Q: The target is a bacterial quercetin 2,3-dioxygenase: MSKRYAKLGPGEGPNYDWENDHTFVKVSGQDTDGAYTLMEDNLKASFALGLHRHDTHAETFYFLEGAVDFYVDGDWHRCTPGTTMHVPPGVPHACRVADGAPARMLMIFQPSGFDGFLAELAKMTEADFADEAKMAELNARYDIVPMGPVPAHPEDRV

The starting design is a 75-residue minibinder: MLSLRFKNEDGIDFLIRLDDDIEERFAERFGDRFDEIVKNERETGRLSPENEEALNKLFESPDFFYYFNLRPKKR

Modelled complex:
């Protein structure tokens, strides 16, 4: 190995273009010997991620462009560029883009693992996603506890 | 557009707006059970306790990410 560092420019790195966002692995779990994973997430106007928790890992978000409405432990926060949101293990959280507009953020997962989760998801078929036993096993391996959809926001009106 | 409003056992309030994409995803995965929930909401304007519990179980299911948030982009 001729280098003891890694550099990835914009749009570089393993990436997965999902229906609602485009995720980029910028520092892999292998790069850090398991200490953390760093991701960039380009959130499409339709992006929402429902209520869930992680029992053994923490997540840190740093917001770069646009705004994200973030639910953490009973409270809603509008996260704009420059904001940091740290979610310790066990804390329920959810998020969505603000006002149906695209956004961009960094995500740090400590310890690593989330890049492995995305790599497995990218290989799955629709039949795999419908297999409850397979998804339960996957969630258990990657420390994901689903808790519901995105909670109602005080500004949500019928 | 129909909206479903319900709470989980912890009192967390949820609101789901049923656009065509969400209805298609729910029908694909949950079939007749989902159709019954939607019918009851349209007829009464609120969810029965049994249907509220069923919705909570659906959204706690292991495949939650696939049907609501994280899917490979369709070709």

Where do they meet?

A: The binder's second strand lies along a target loop running from Gly148 to Ala152. Its third helix and the following loop reach a surface that includes target Leu49, Phe129 and Met135, along with acidic residues such as Asp17 and Glu132. All structures and binding effects here are computed, not measured.

Q: Is binder mutation Glu60→His predicted to strengthen or weaken binding?

A: It is predicted to weaken it. Either side chain rests against target Met147 from the third helix. Binder Phe14 gains target Val150 while Phe6 loses target Pro149, which offers no clear explanation. The starting design remains the parent, the best design so far.

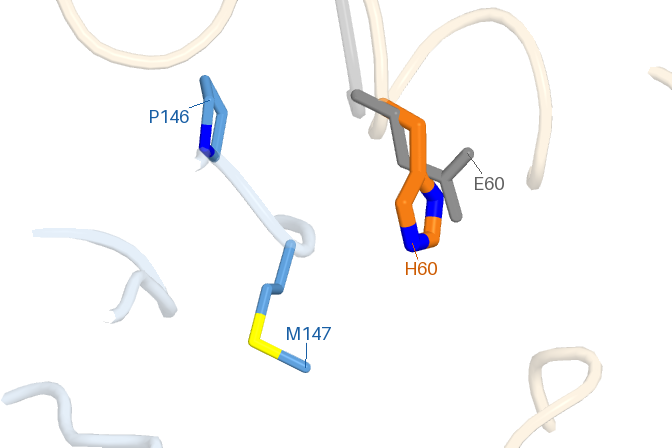
Glu60→His beside target Pro146 and Met147, with the old side chain gray, the new one orange and target residues blue. In every panel, a dashed line is a polar contact in that particular model; a bond that most other predictions lack is treated as absent in the text.

Q: Would Phe59→Tyr, next door, hurt binding?

A: No, the prediction shows no real effect. Both rings lie against target Gly148 and Pro149, and the added hydroxyl finds no evident partner. The parent stays.

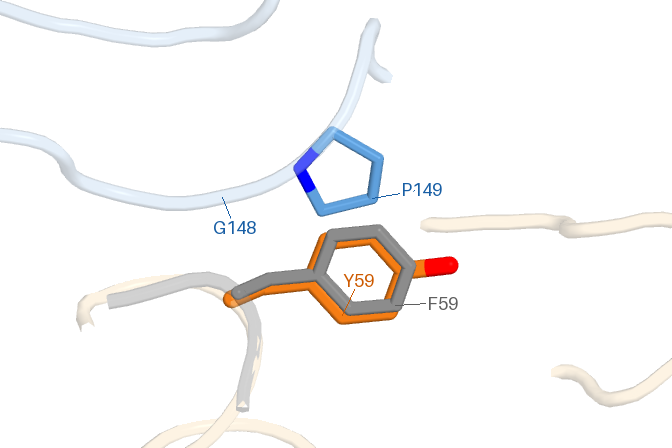
Phe59→Tyr with target Gly148 and Pro149.

Q: For Phe59→Ala, what is the direction of any change?

A: There is essentially none in predicted binding. Alanine still reaches target Gly148 and Pro149, suggesting that the ring is dispensable. The mutation is not kept.

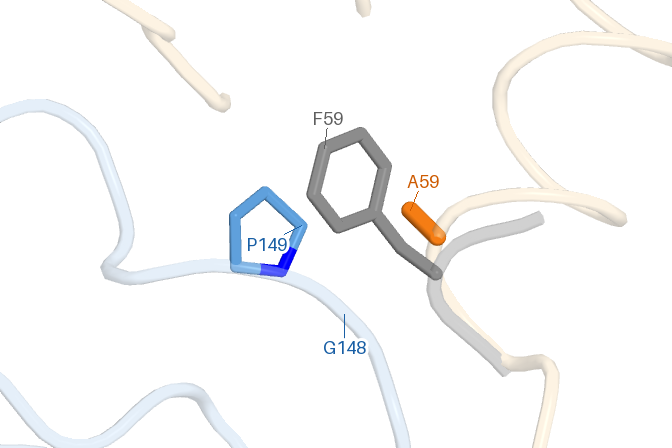
Phe59→Ala with target Gly148 and Pro149.

Q: Which way, if any, would Tyr67→Thr with Leu70→Phe move binding?

A: Upward, by prediction, making this the new parent. In the binder's loop, Tyr67 only grazes target Phe129, and threonine has no lasting contact. Leu70 just brushes target Leu121 and Phe129, whereas phenylalanine nestles among Leu49, Phe114, Phe117, Leu118 and Leu121. Binder Phe68 also gains a backbone hydrogen bond to target Asn20. Filling that hydrophobic pocket plausibly helps, but the trial cannot separate the two mutations.

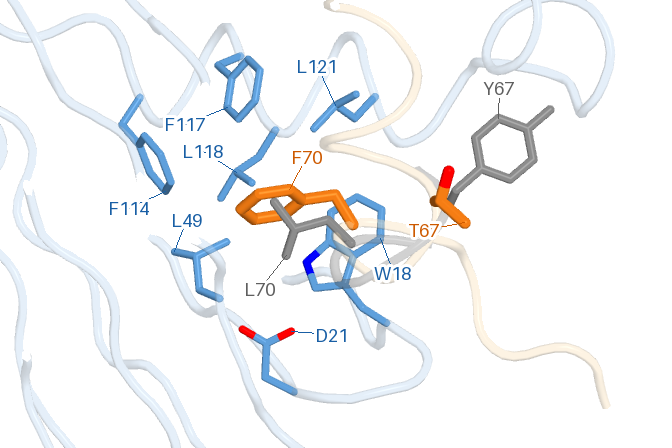
Leu70→Phe and Tyr67→Thr with target Leu49, Phe114, Phe117, Leu118 and Leu121.

Q: Is Leu15→His expected to strengthen or weaken binding?

A: Neither; predicted binding stays about the same. This second-strand position trades target Val158 for Ala152, against which binder Asp13 stops packing. The exchange seems neutral, and the parent keeps leucine.

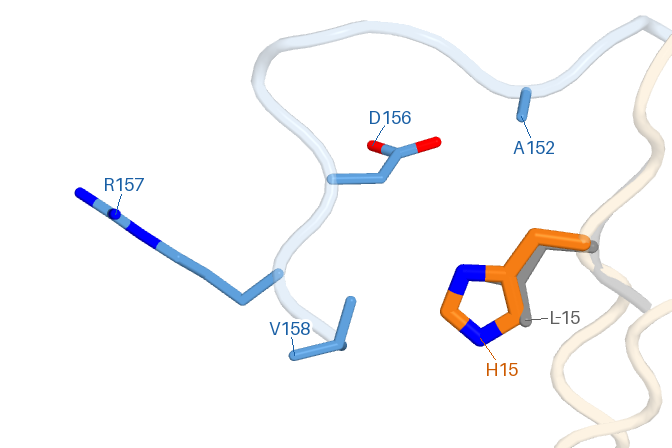
Leu15→His with target Ala152, Asp156, Arg157 and Val158.

Q: Would Phe14→Trp hurt how the binder sticks?

A: Yes, it is predicted to hurt. From the same strand, Phe14 fits against target Leu51 and the stretch from Gly148 to Pro151. Tryptophan keeps most of this but loses Val150, and binder Phe6 comes off target Pro149. The larger ring may fit less neatly, so Phe14 stays.

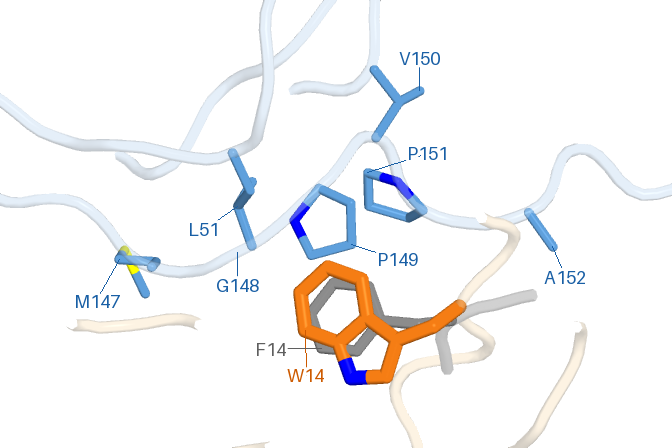
Phe14→Trp with target Leu51 and Met147 through Ala152.

Q: For Phe14→Ala together with Lys73→Glu, which way does binding go?

A: Sharply downward in the prediction, so neither is kept. Ala14 only skims the target loop and no longer reaches Leu51. Near the binder's end, Lys73 has a salt bridge to target Asp17 but sits near Lys44; glutamate reverses this, pairing with Lys44 while facing Asp17's like charge. Since that looks like an even trade, lost packing is the likelier cause, though neither mutation is isolated.

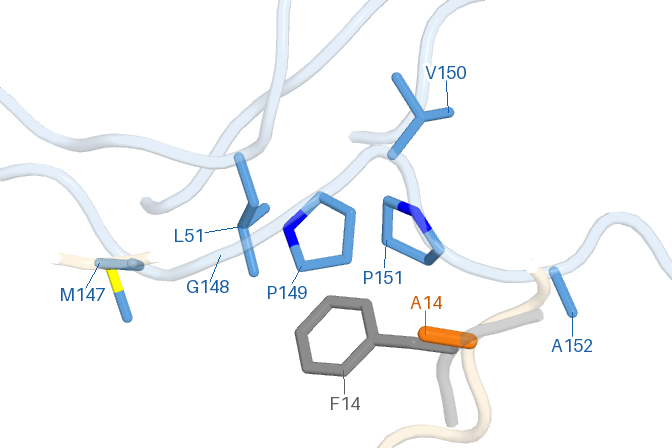
Phe14→Ala with target Leu51 and Met147 through Ala152.

Q: In what direction, if any, would Phe14→Met move binding?

A: Downward, as modelled. Methionine keeps the ring's partners except target Val150. Binder Ile12 also loses target Leu51, and Arg17 its hydrogen bond to the backbone of target Arg157. A flexible chain may brace this strand less well than a flat ring. The parent stands.

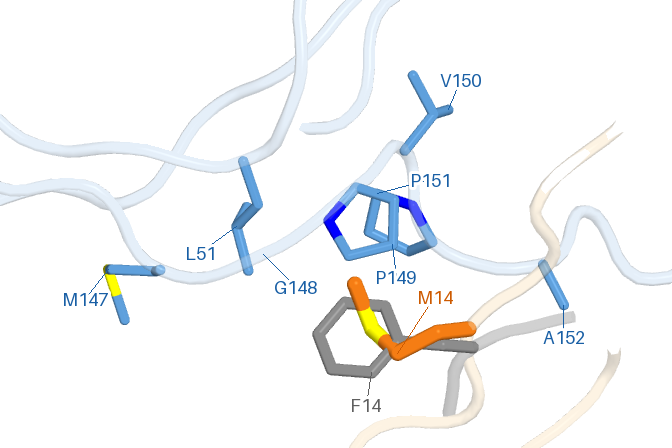
Phe14→Met with target Leu51 and Met147 through Ala152.

Q: Does Phe14→Asp strengthen or weaken predicted binding?

A: It weakens it greatly and is dropped. The variant cannot be placed reliably on the target, so its contacts are unknown. Burying a carboxylate against target Leu51, Pro149 and Pro151 would presumably strip away its water without offering a compensating charge.

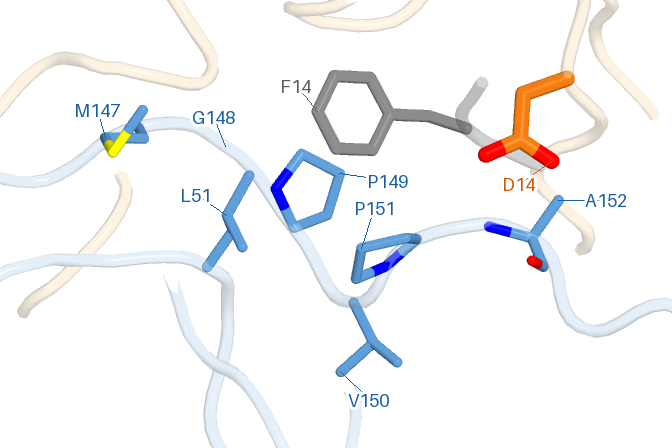
Phe14→Asp, laid onto the parent's pose, with target Leu51 and Met147 through Ala152.

Q: Would Phe59→Pro hurt binding?

A: Yes, it is predicted to hurt badly. The parent's ring meets target Gly148 and Pro149, but no trustworthy bound arrangement emerges with proline. Because alanine is tolerated, the likely problem is the backbone: proline lacks the amide hydrogen that helices use and may distort this one. Phe59 stays.

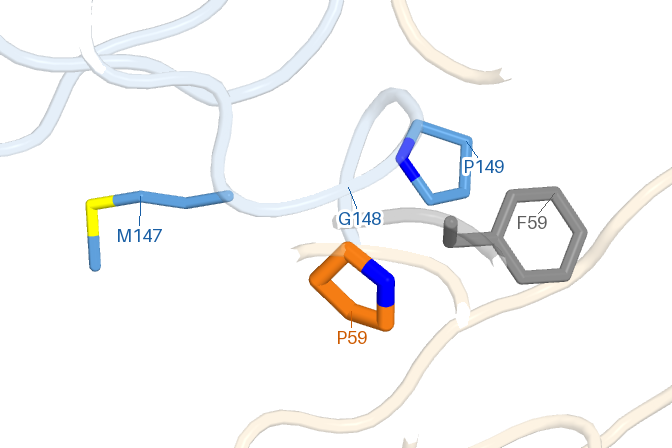
Phe59→Pro with target Met147, Gly148 and Pro149.

Q: For Phe65→Pro, what is the direction of any change?

A: Downward: computed binding deteriorates greatly. From the binder's loop, Phe65 sits against target Leu49, His52, Ile144 and Pro146, while proline merely grazes Gly50 and Pro146. Neighboring binder Tyr66 loses target Leu121 and its hydrogen bond to Asn139. Both the missing ring and a constrained backbone may contribute. The parent is unchanged.

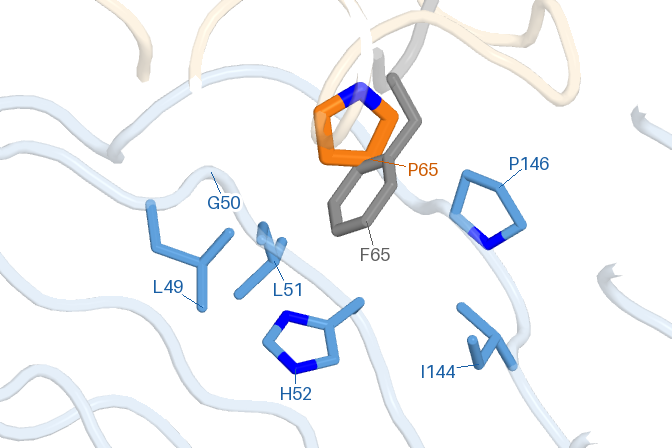
Phe65→Pro with target Leu49, Gly50, His52, Ile144 and Pro146.

Q: Which way, if any, would Phe14→Val move binding?

A: Far downward, according to the prediction. Valine holds target Pro149 and Pro151 but misses Leu51, Gly148 and Val150. Although valine generally suits strands, it seems too short here, and new hydrogen bonds to the target's backbone elsewhere do not compensate. The parent keeps Phe14.

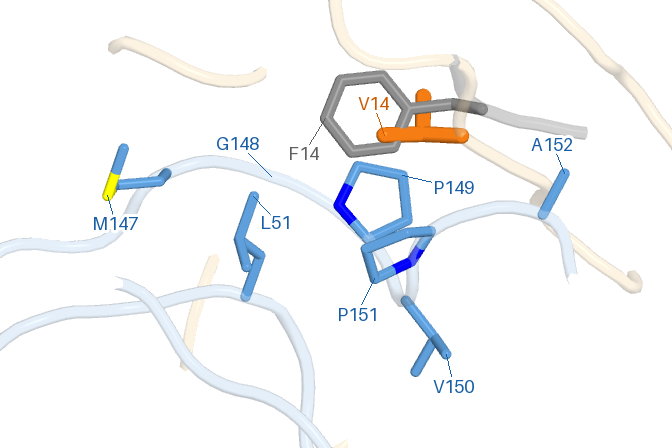
Phe14→Val with target Leu51 and Met147 through Ala152.

Q: Is Asn69→Ala predicted to strengthen or weaken binding?

A: It is predicted to strengthen it, and the variant becomes the parent. Alanine retains asparagine's contact with target Leu49 and adds Phe47. Binder Phe68 now lies against target Ala48, with a hydrogen bond between their backbones. A small nonpolar side chain may let the two loops settle closer.

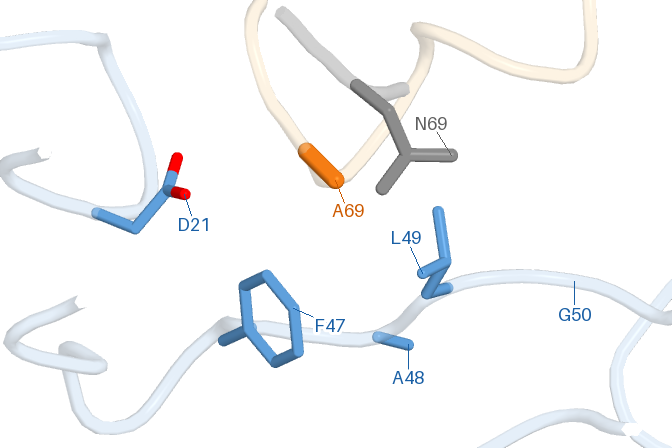
Asn69→Ala with target Phe47, Ala48 and Leu49.

Q: Would Asp13→Glu with Pro62→Gln hurt binding?

A: Yes, a large loss is predicted, and neither is kept. Glu13 preserves aspartate's packing and backbone hydrogen bond with target Ala152. Pro62 rests on target Met135, but glutamine finds no stable partner, and binder Phe6, Glu60 and Tyr66 each lose a contact. Proline's rigidity may organize the loop after the third helix, though the paired trial leaves the blame uncertain.

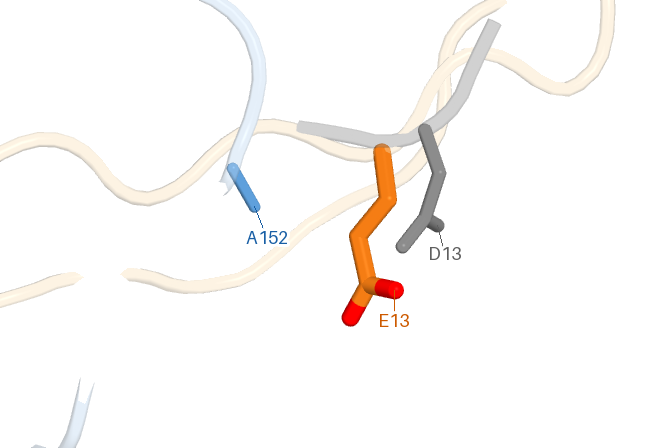
Asp13→Glu with target Ala152.

Q: For Asp63→Ala, which way does binding go?

A: Upward: predicted binding improves, giving a new parent. Asp63 lies against target Phe129, while alanine only brushes Phe129 and Met135, so direct packing does not explain it. Binder Pro62 gains target Glu132 and a backbone hydrogen bond to Asn139, and binder Arg25 forms a salt bridge with target Glu19. Removing a charge beside nonpolar residues may help the loop settle.

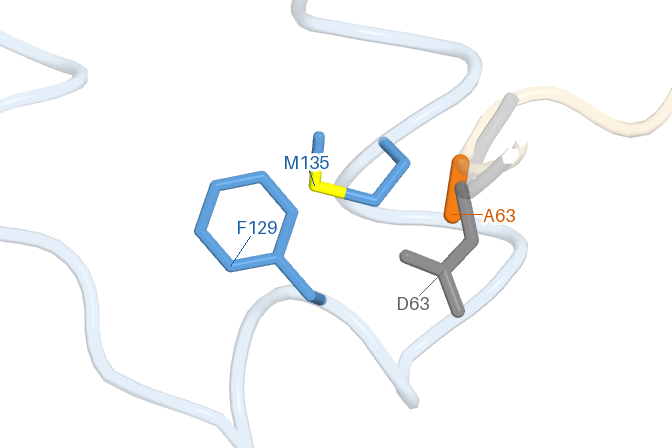
Asp63→Ala with target Phe129 and Met135.

Q: In what direction, if any, would Tyr66→Phe move binding?

A: None; modelled binding stays about level. Both rings contact target Phe117, Leu121, Phe129, Met135 and Asn139. The hydrogen bond to Asn139 disappears with the hydroxyl, apparently at little cost. The parent keeps tyrosine.

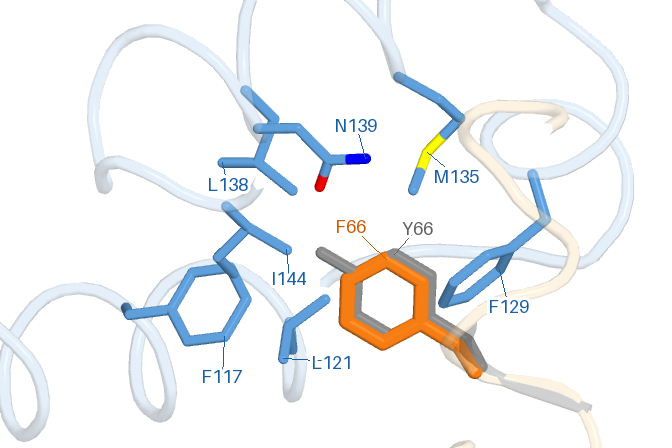
Tyr66→Phe with target Phe117, Leu121, Phe129, Met135 and Asn139.

Q: Which design comes out best overall?

A: The one carrying Tyr67→Thr, Leu70→Phe, Asn69→Ala and Asp63→Ala. It is predicted to bind far better than the start, and its interface is modelled with confidence.

Its sequence is: MLSLRFKNEDGIDFLIRLDDDIEERFAERFGDRFDEIVKNERETGRLSPENEEALNKLFESPAFFYTFAFRPKKR

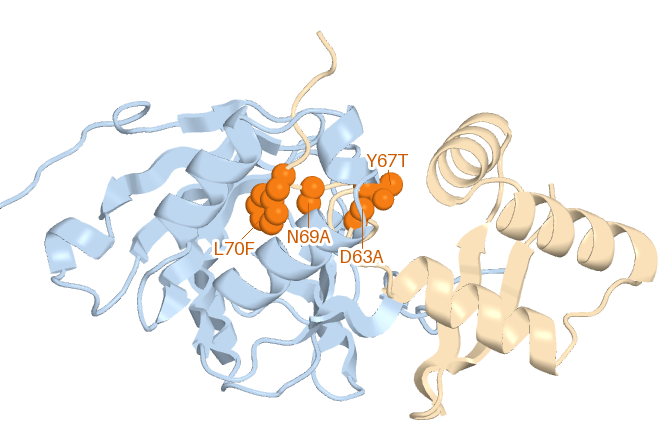
The final complex, with the target pale blue, the binder pale orange and side chains that differ from the start as orange spheres.

Q: What does this target want from a binder?

A: The predictions favor well-fitted aromatic rings on its hydrophobic patches. Binder position 14 prefers phenylalanine against target Leu51 and the Pro149 loop; larger, smaller, flexible and charged replacements all fare worse. Binder Phe65 covers target Leu49, His52 and Ile144, and position 66 takes either tyrosine or phenylalanine. Phe70, favored in combination with Thr67, reaches target Phe114 and Leu118.

Among those rings, the predictions favor alanine over the original polar residues at binder positions 63 and 69, while backbone hydrogen bonds tie the binder to target Glu19, Ala48 and Ala152. Binder positions 15 and 59 tolerate some variety. The predictions argue against proline at 59 or 65, histidine at 60, and the pairing of Glu13 with Gln62.